User: Which surface does this antibody Fv cover on the BRCT domain of Salinispora tropica DNA ligase?

Target: QGPRPLEGVTVVVTGTLAGYSRDQAAEAIQSRGGKVTGSVSKKTAFVVVGDNPGTKAEKAAGLKVPVLDEEGFQVLLDAGPEAARAVARV

Starting Fv: VH: QITLKESGPTLVKPTQTLTLTCTFSGFSLSTQVVMVSWIRQPPGKALEWLASILSMGRKVNNPSLKSRLTVTKDTSKNQVVLTMTNMDPVDTATYYCARQVFGDDVFSGLDIWGQGTLVTVSS VL: DIQMTQSPSSLSTSVGDRVTITCRASQDIFDYLAWYQQKPGKAPKLLIYAASSLQSGVASRFSGSGSGTDFTFTISSLQPEDVATYFCQQLFVANFTFGQGTKLEIK

Modelled complex:
Amino acid sequence: QGPRPLEGVTVVVTGTLAGYSRDQAAEAIQSRGGKVTGSVSKKTAFVVVGDNPGTKAEKAAGLKVPVLDEEGFQVLLDAGPEAARAVARV
Amino acid sequence: QITLKESGPTLVKPTQTLTLTCTFSGFSLSTQVVMVSWIRQPPGKALEWLASILSMGRKVNNPSLKSRLTVTKDTSKNQVVLTMTNMDPVDTATYYCARQVFGDDVFSGLDIWGQGTLVTVSS
Amino acid sequence: DIQMTQSPSSLSTSVGDRVTITCRASQDIFDYLAWYQQKPGKAPKLLIYAASSLQSGVASRFSGSGSGTDFTFTISSLQPEDVATYFCQQLFVANFTFGQGTKLEIK
């Protein structure tokens, strides 16, 4: 099996990222074995928050899901979930 | 053998800026994701996390000290540098650097610490 | 920030006794919890990571358990060299807060 560093990792992306379109962000996560969903739940590992994120950022805070800005998202893609969580906010 | 060693001044005056350097040897930033953390401990008191930097350059700071702290790395010198502005006598503490390695399914905590350096802030 | 509350603040007990120290997190940190031993004048030493995993080279009398918010550190049979202050640390997210410490003494 090829490398799947985000296997078992569910991500919600909300708002607008400077460096990724919606499809590009989803492809970056999925090509690494991760799952992209539209809703924040207790099973969500990370919420990536771009500009104008709407209510999903508030849901993440209520459920205490780690929040990544775009730089934190790059850490997730490049270095995996443990490093990303270390630089996330709750 | 992996080592970290803190260096810098041991006495600073109030309002001065403290600069501490953590020099490390025996591990490579290019082969693993490493986080280097700065932690301080006032005499007889608890440990307080200050800041961390990943080998990739991303940093996080203790929010209660955020505007006072800068952490940078120089991979060519195997060094991480902490700068802390506007020092006050309450900042007197032993300052440590420590590392954590991230990898698949491993979460090891701060497994290697420097010996620490006491910084006294006094007129 | 996630607050870490250690109990007790200090403990005096006899060689050979079982020692139990607890740490409580103000929110779920899963198993992202480490335990450290610090002897006077020395840097902390990692004993336990991921709540229950023993760090390489650490004596088997040390152990950890728990997940979520409630964690326990145990020394099964206290030895004289175990006199130290013990700290927990949450490693779930920054701010990577430590407990206030538990000072362990003999007698």

Advisor: It covers a largely helical patch near the domain's C-terminus, along with the flanking loops. All structures and outcomes here are computed rather than measured, so real binding may differ. Numbering is sequential along each chain, not by an antibody scheme, and each mutant is compared with the parent, the best design so far.

User: What does VL Y32E do in CDR-L1?

Advisor: It is predicted to be very damaging. VL Tyr32 lies against target Arg85, and with glutamate no reliable complex emerges. An opposite charge apparently cannot replace a ring beside this arginine.

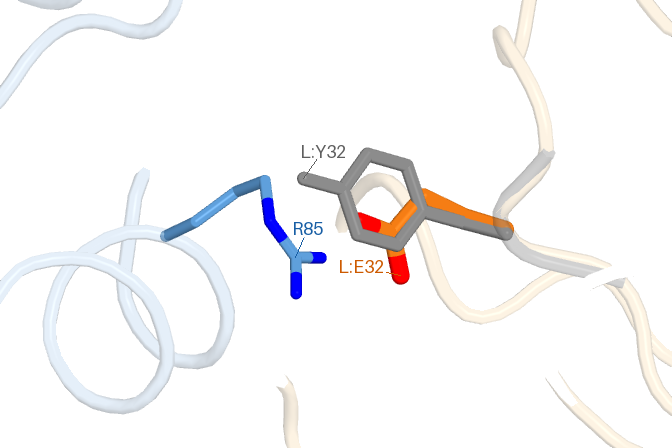
VL Y32E overlaid on the parent's pose near target Arg85, with the old side chain gray, the new one orange and target residues blue. Each close-up shows one of several predicted models, with close polar atoms joined by dashes; a bond that most other predictions lack is treated as absent in the text.

User: And VL F92D, in CDR-L3?

Advisor: This mutant is predicted to bind far worse. VL Phe92 rests against target Pro66 and Arg85, and its backbone hydrogen-bonds to that arginine. Aspartate leaves the binding mode uncertain, probably because the broad nonpolar surface is gone.

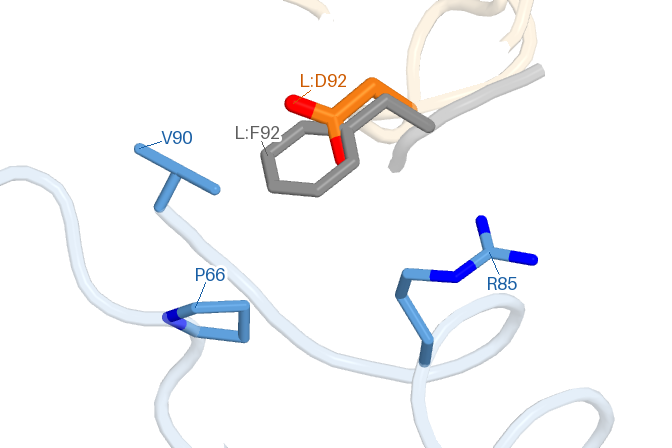
VL F92D overlaid on the parent's pose, with target Pro66, Arg85 and Val90.

User: What about VL F92S?

Advisor: The modelled interaction again gets much weaker, with no dependable pose. Serine is uncharged, so losing the ring against target Pro66 and Arg85 is the likely problem in both mutants.

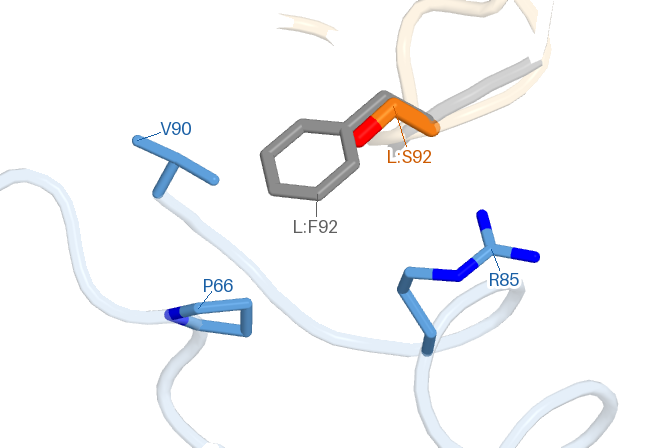
VL F92S overlaid on the parent's pose, with target Pro66, Arg85 and Val90.

User: How does VL A94F fare in the same loop?

Advisor: The modelled interface deteriorates sharply. VL Ala94 only grazes target Ala86 and Ala88, and with phenylalanine the Fv cannot be placed with confidence. A large ring may be awkward to accommodate here.

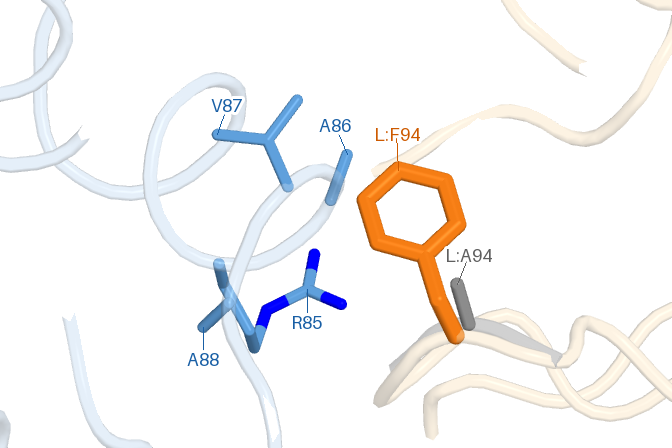
VL A94F overlaid on the parent's pose, with target Arg85, Ala86, Val87 and Ala88.

User: What happens with VH V60Y, in CDR-H2?

Advisor: It is predicted to bind far worse. VH Val60 makes a compact nonpolar contact with target Val87, whereas the mutant has no trustworthy docking arrangement. Tyrosine may be too bulky.

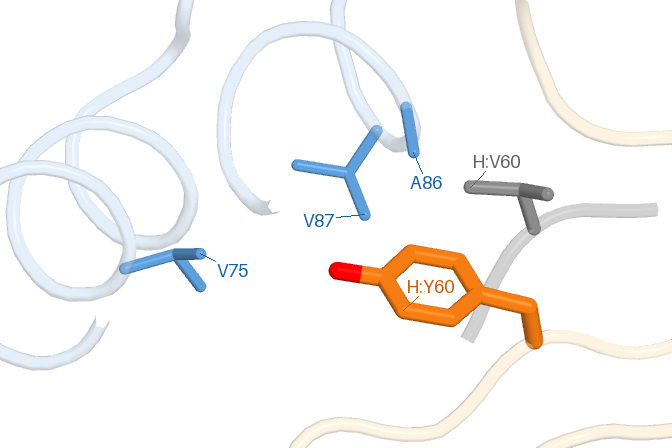
VH V60Y, with target Val75, Ala86 and Val87.

User: And VH R58K, also in CDR-H2?

Advisor: It is predicted to be highly advantageous, and this mutant becomes the parent. Like arginine, VH Lys58 forms salt bridges with target Asp69 and Glu71 and lies against Glu71, Val75 and Val87. The slimmer lysine may fit more easily, but the unchanged contacts do not explain so large a gain.

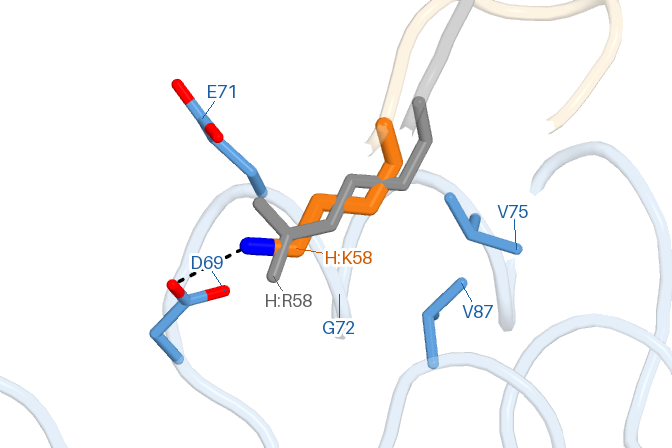
VH R58K, with target Asp69, Glu71, Val75 and Val87.

User: What does VH V60N do?

Advisor: It is predicted to be tolerated, with no clear gain, so valine stays. Packing against target Val87 gives way to a hydrogen bond to the backbone of target Ala86. A modestly sized polar group seems able to repay the lost contact.

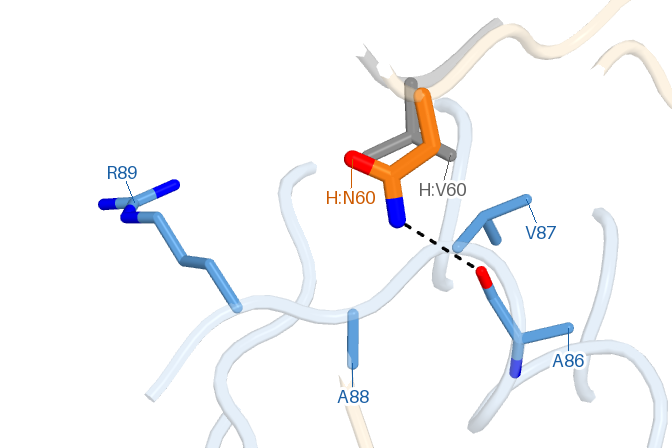
VH V60N, with target Ala86, Val87, Ala88 and Arg89.

User: How about VL Y32H?

Advisor: Predicted binding is about the same, and tyrosine is kept. In the current parent, VL Tyr32 touches and hydrogen-bonds to both target Glu82 and Arg85. Histidine retains only the Glu82 interactions, and VH Lys58 loses contact with target Val75. A hydrogen-bonding ring may be enough here, though the contrasting glutamate substitution comes from a different parent.

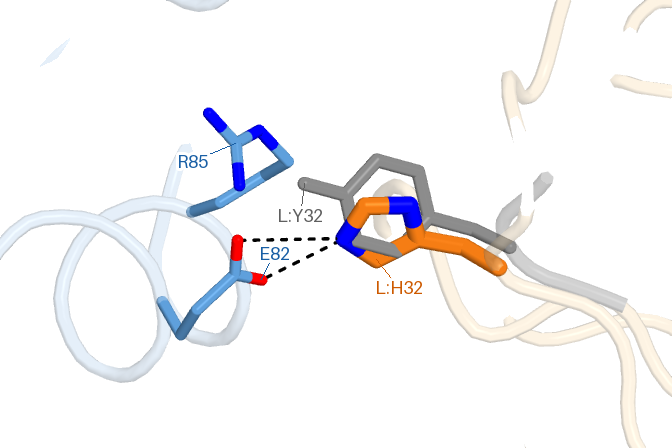
VL Y32H, with target Glu82 and Arg85.

User: What follows from VH M56N, in CDR-H2?

Advisor: The modelled interaction gets weaker. VH Met56 stretches across target Val75, Asp78 and Ala79, while the shorter, polar asparagine merely brushes Val75. A new contact between VH Leu54 and target Ala83 apparently does not compensate.

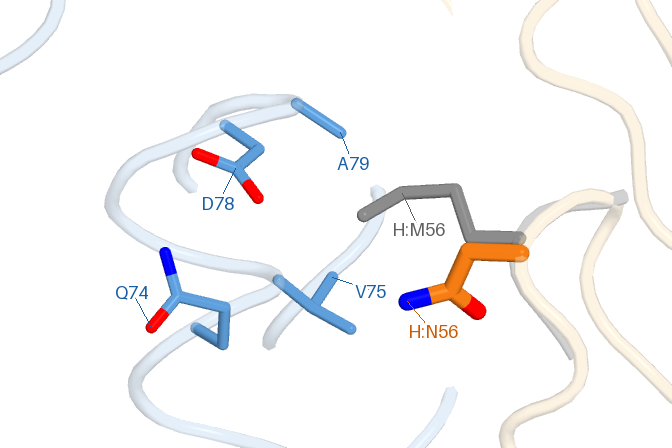
VH M56N, with target Gln74, Val75, Asp78 and Ala79.

User: And VH F102S, in CDR-H3?

Advisor: This substitution is predicted to be severely damaging. VH Phe102 covers target Glu82, Ala83 and Ala86, and serine yields no convincing complex. The small alanines probably leave a flat helix face that suits an aromatic ring.

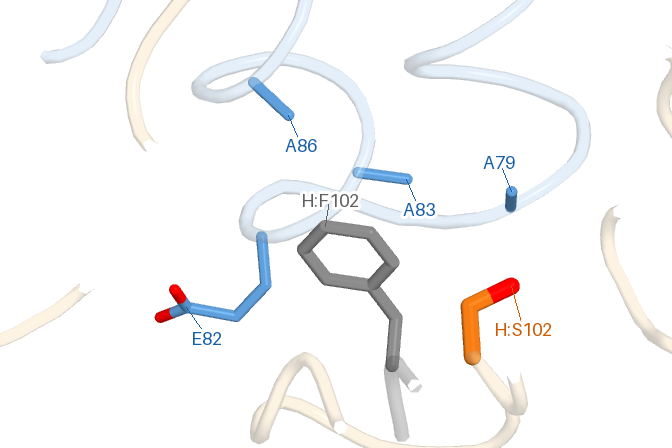
VH F102S, with target Ala79, Glu82, Ala83 and Ala86.

User: What does VL A94W do?

Advisor: It is predicted to bind worse. In this parent, VL Ala94 scarcely reaches target Ala88. Tryptophan lies against target Val87, Ala88 and Arg89 and hydrogen-bonds to the backbone of the first two, with another bond from its own backbone to Ala88. VL Ile2 and Val93 also gain contacts with target Val90 and Ala88, respectively. These additions do not explain the decline, although both aromatic substitutions here suggest that bulk has a cost.

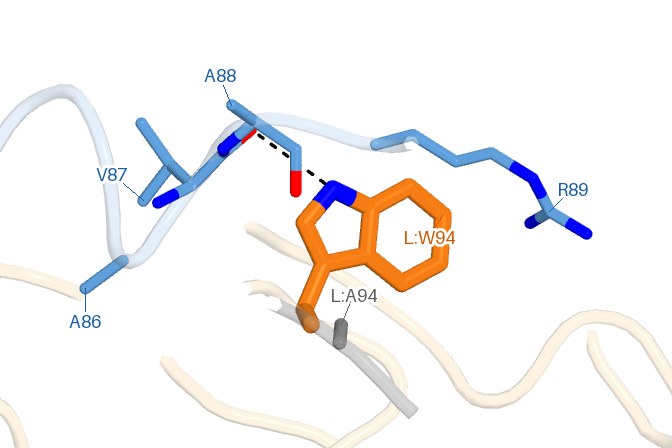
VL A94W, with target Ala86, Val87, Ala88 and Arg89.

User: How does VH K58Q fare?

Advisor: The modelled interface deteriorates greatly, leaving no reliable pose. Neutral glutamine cannot form the salt bridges that lysine and arginine both make with target Asp69 and Glu71, which suggests that positive charge matters here.

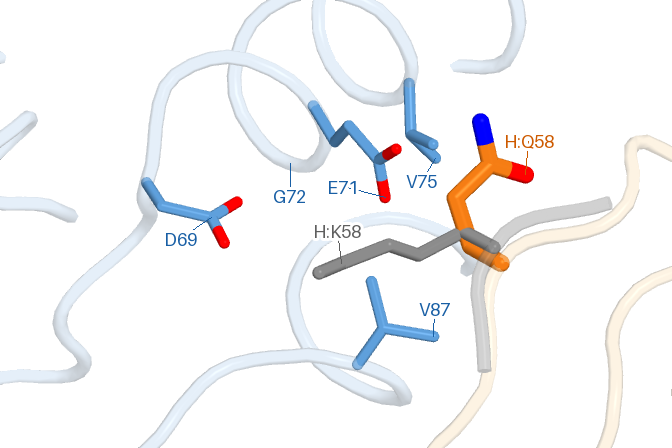
VH K58Q, with target Asp69, Glu71, Val75 and Val87.

User: What about VH D105G, in CDR-H3?

Advisor: This mutant is predicted to bind better and becomes the parent. VH Asp105 only skims target Glu82, and glycine makes no consistent target contact. Removing a negative charge near that glutamate may ease repulsion, or glycine may let the loop relax.

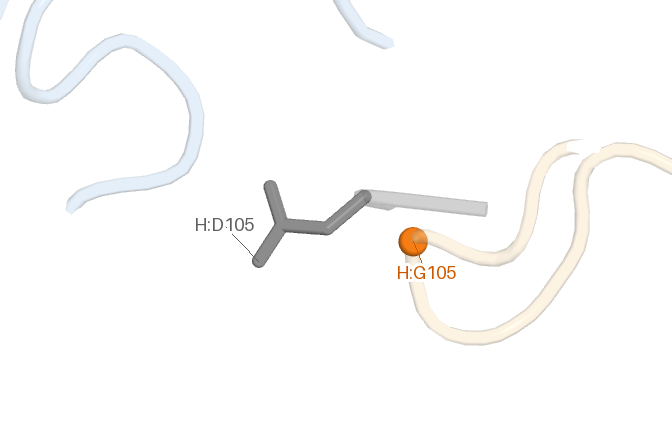
Close-up of VH D105G.

User: And VL L91W, in CDR-L3?

Advisor: It is predicted to be damaging. The backbone of VL Leu91 hydrogen-bonds to target Arg85, whereas tryptophan loses that bond and hardly meets the arginine. Its bulk may shift the loop. VH Val60 regains a contact with target Val87 that this parent lacks, but that seems insufficient.

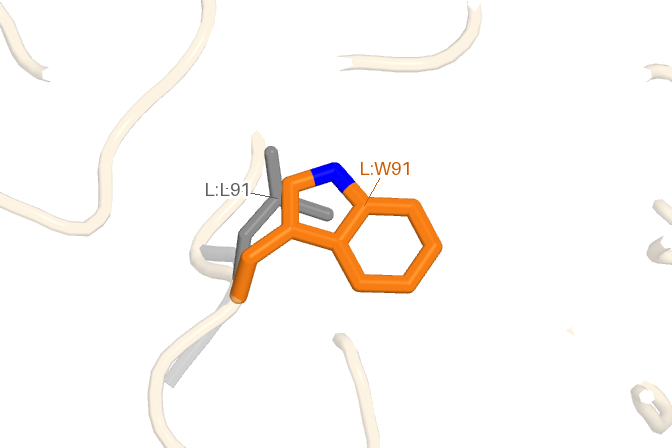
Close-up of VL L91W.

User: What does VH L110F do in CDR-H3?

Advisor: It is predicted to be tolerated without clear benefit, so the parent stands. Neither leucine nor phenylalanine engages the target consistently. VH Val60 again picks up target Val87, with no evident effect.

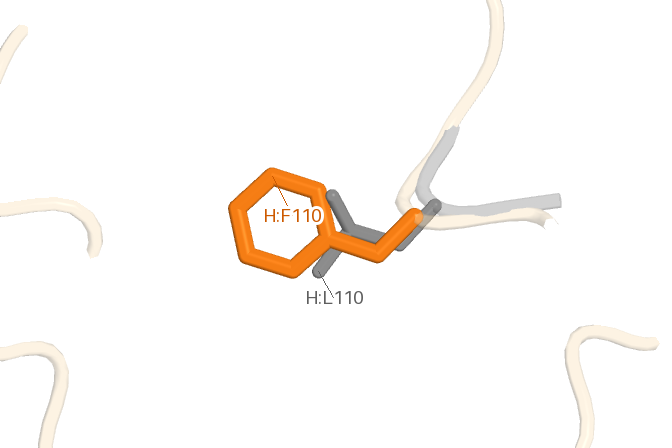
Close-up of VH L110F.

User: Which design comes out best overall?

Advisor: The one carrying VH R58K and VH D105G. It is predicted to bind far better than the starting Fv, and its interface is modelled with confidence.

Its sequence: VH: QITLKESGPTLVKPTQTLTLTCTFSGFSLSTQVVMVSWIRQPPGKALEWLASILSMGKKVNNPSLKSRLTVTKDTSKNQVVLTMTNMDPVDTATYYCARQVFGDGVFSGLDIWGQGTLVTVSS VL: DIQMTQSPSSLSTSVGDRVTITCRASQDIFDYLAWYQQKPGKAPKLLIYAASSLQSGVASRFSGSGSGTDFTFTISSLQPEDVATYFCQQLFVANFTFGQGTKLEIK

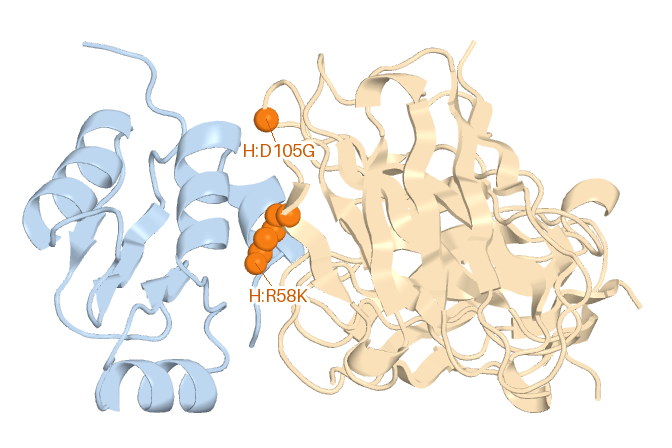
The whole final complex, with the target pale blue, the Fv pale orange and the substituted residues as orange spheres.

User: What does this target want from a binder?

Advisor: The predictions favor a positive charge at VH position 58, preferably lysine, facing target Asp69 and Glu71. They also favor broad nonpolar side chains: VH Phe102 over target Glu82, Ala83 and Ala86, VL Phe92 against target Pro66 and Arg85, and VH Met56 across target Val75, Asp78 and Ala79. VL position 32 suits tyrosine or histidine beside target Glu82, and VL Leu91 preserves a backbone hydrogen bond to target Arg85. At VH position 105, glycine is preferred to aspartate.

The predictions argue against small polar replacements for those phenylalanines or that methionine, glutamine at VH position 58, and glutamate at VL position 32. They also disfavor large aromatics at VL positions 91 and 94, even where contacts are gained, and tyrosine at VH position 60, where valine and asparagine serve about equally well.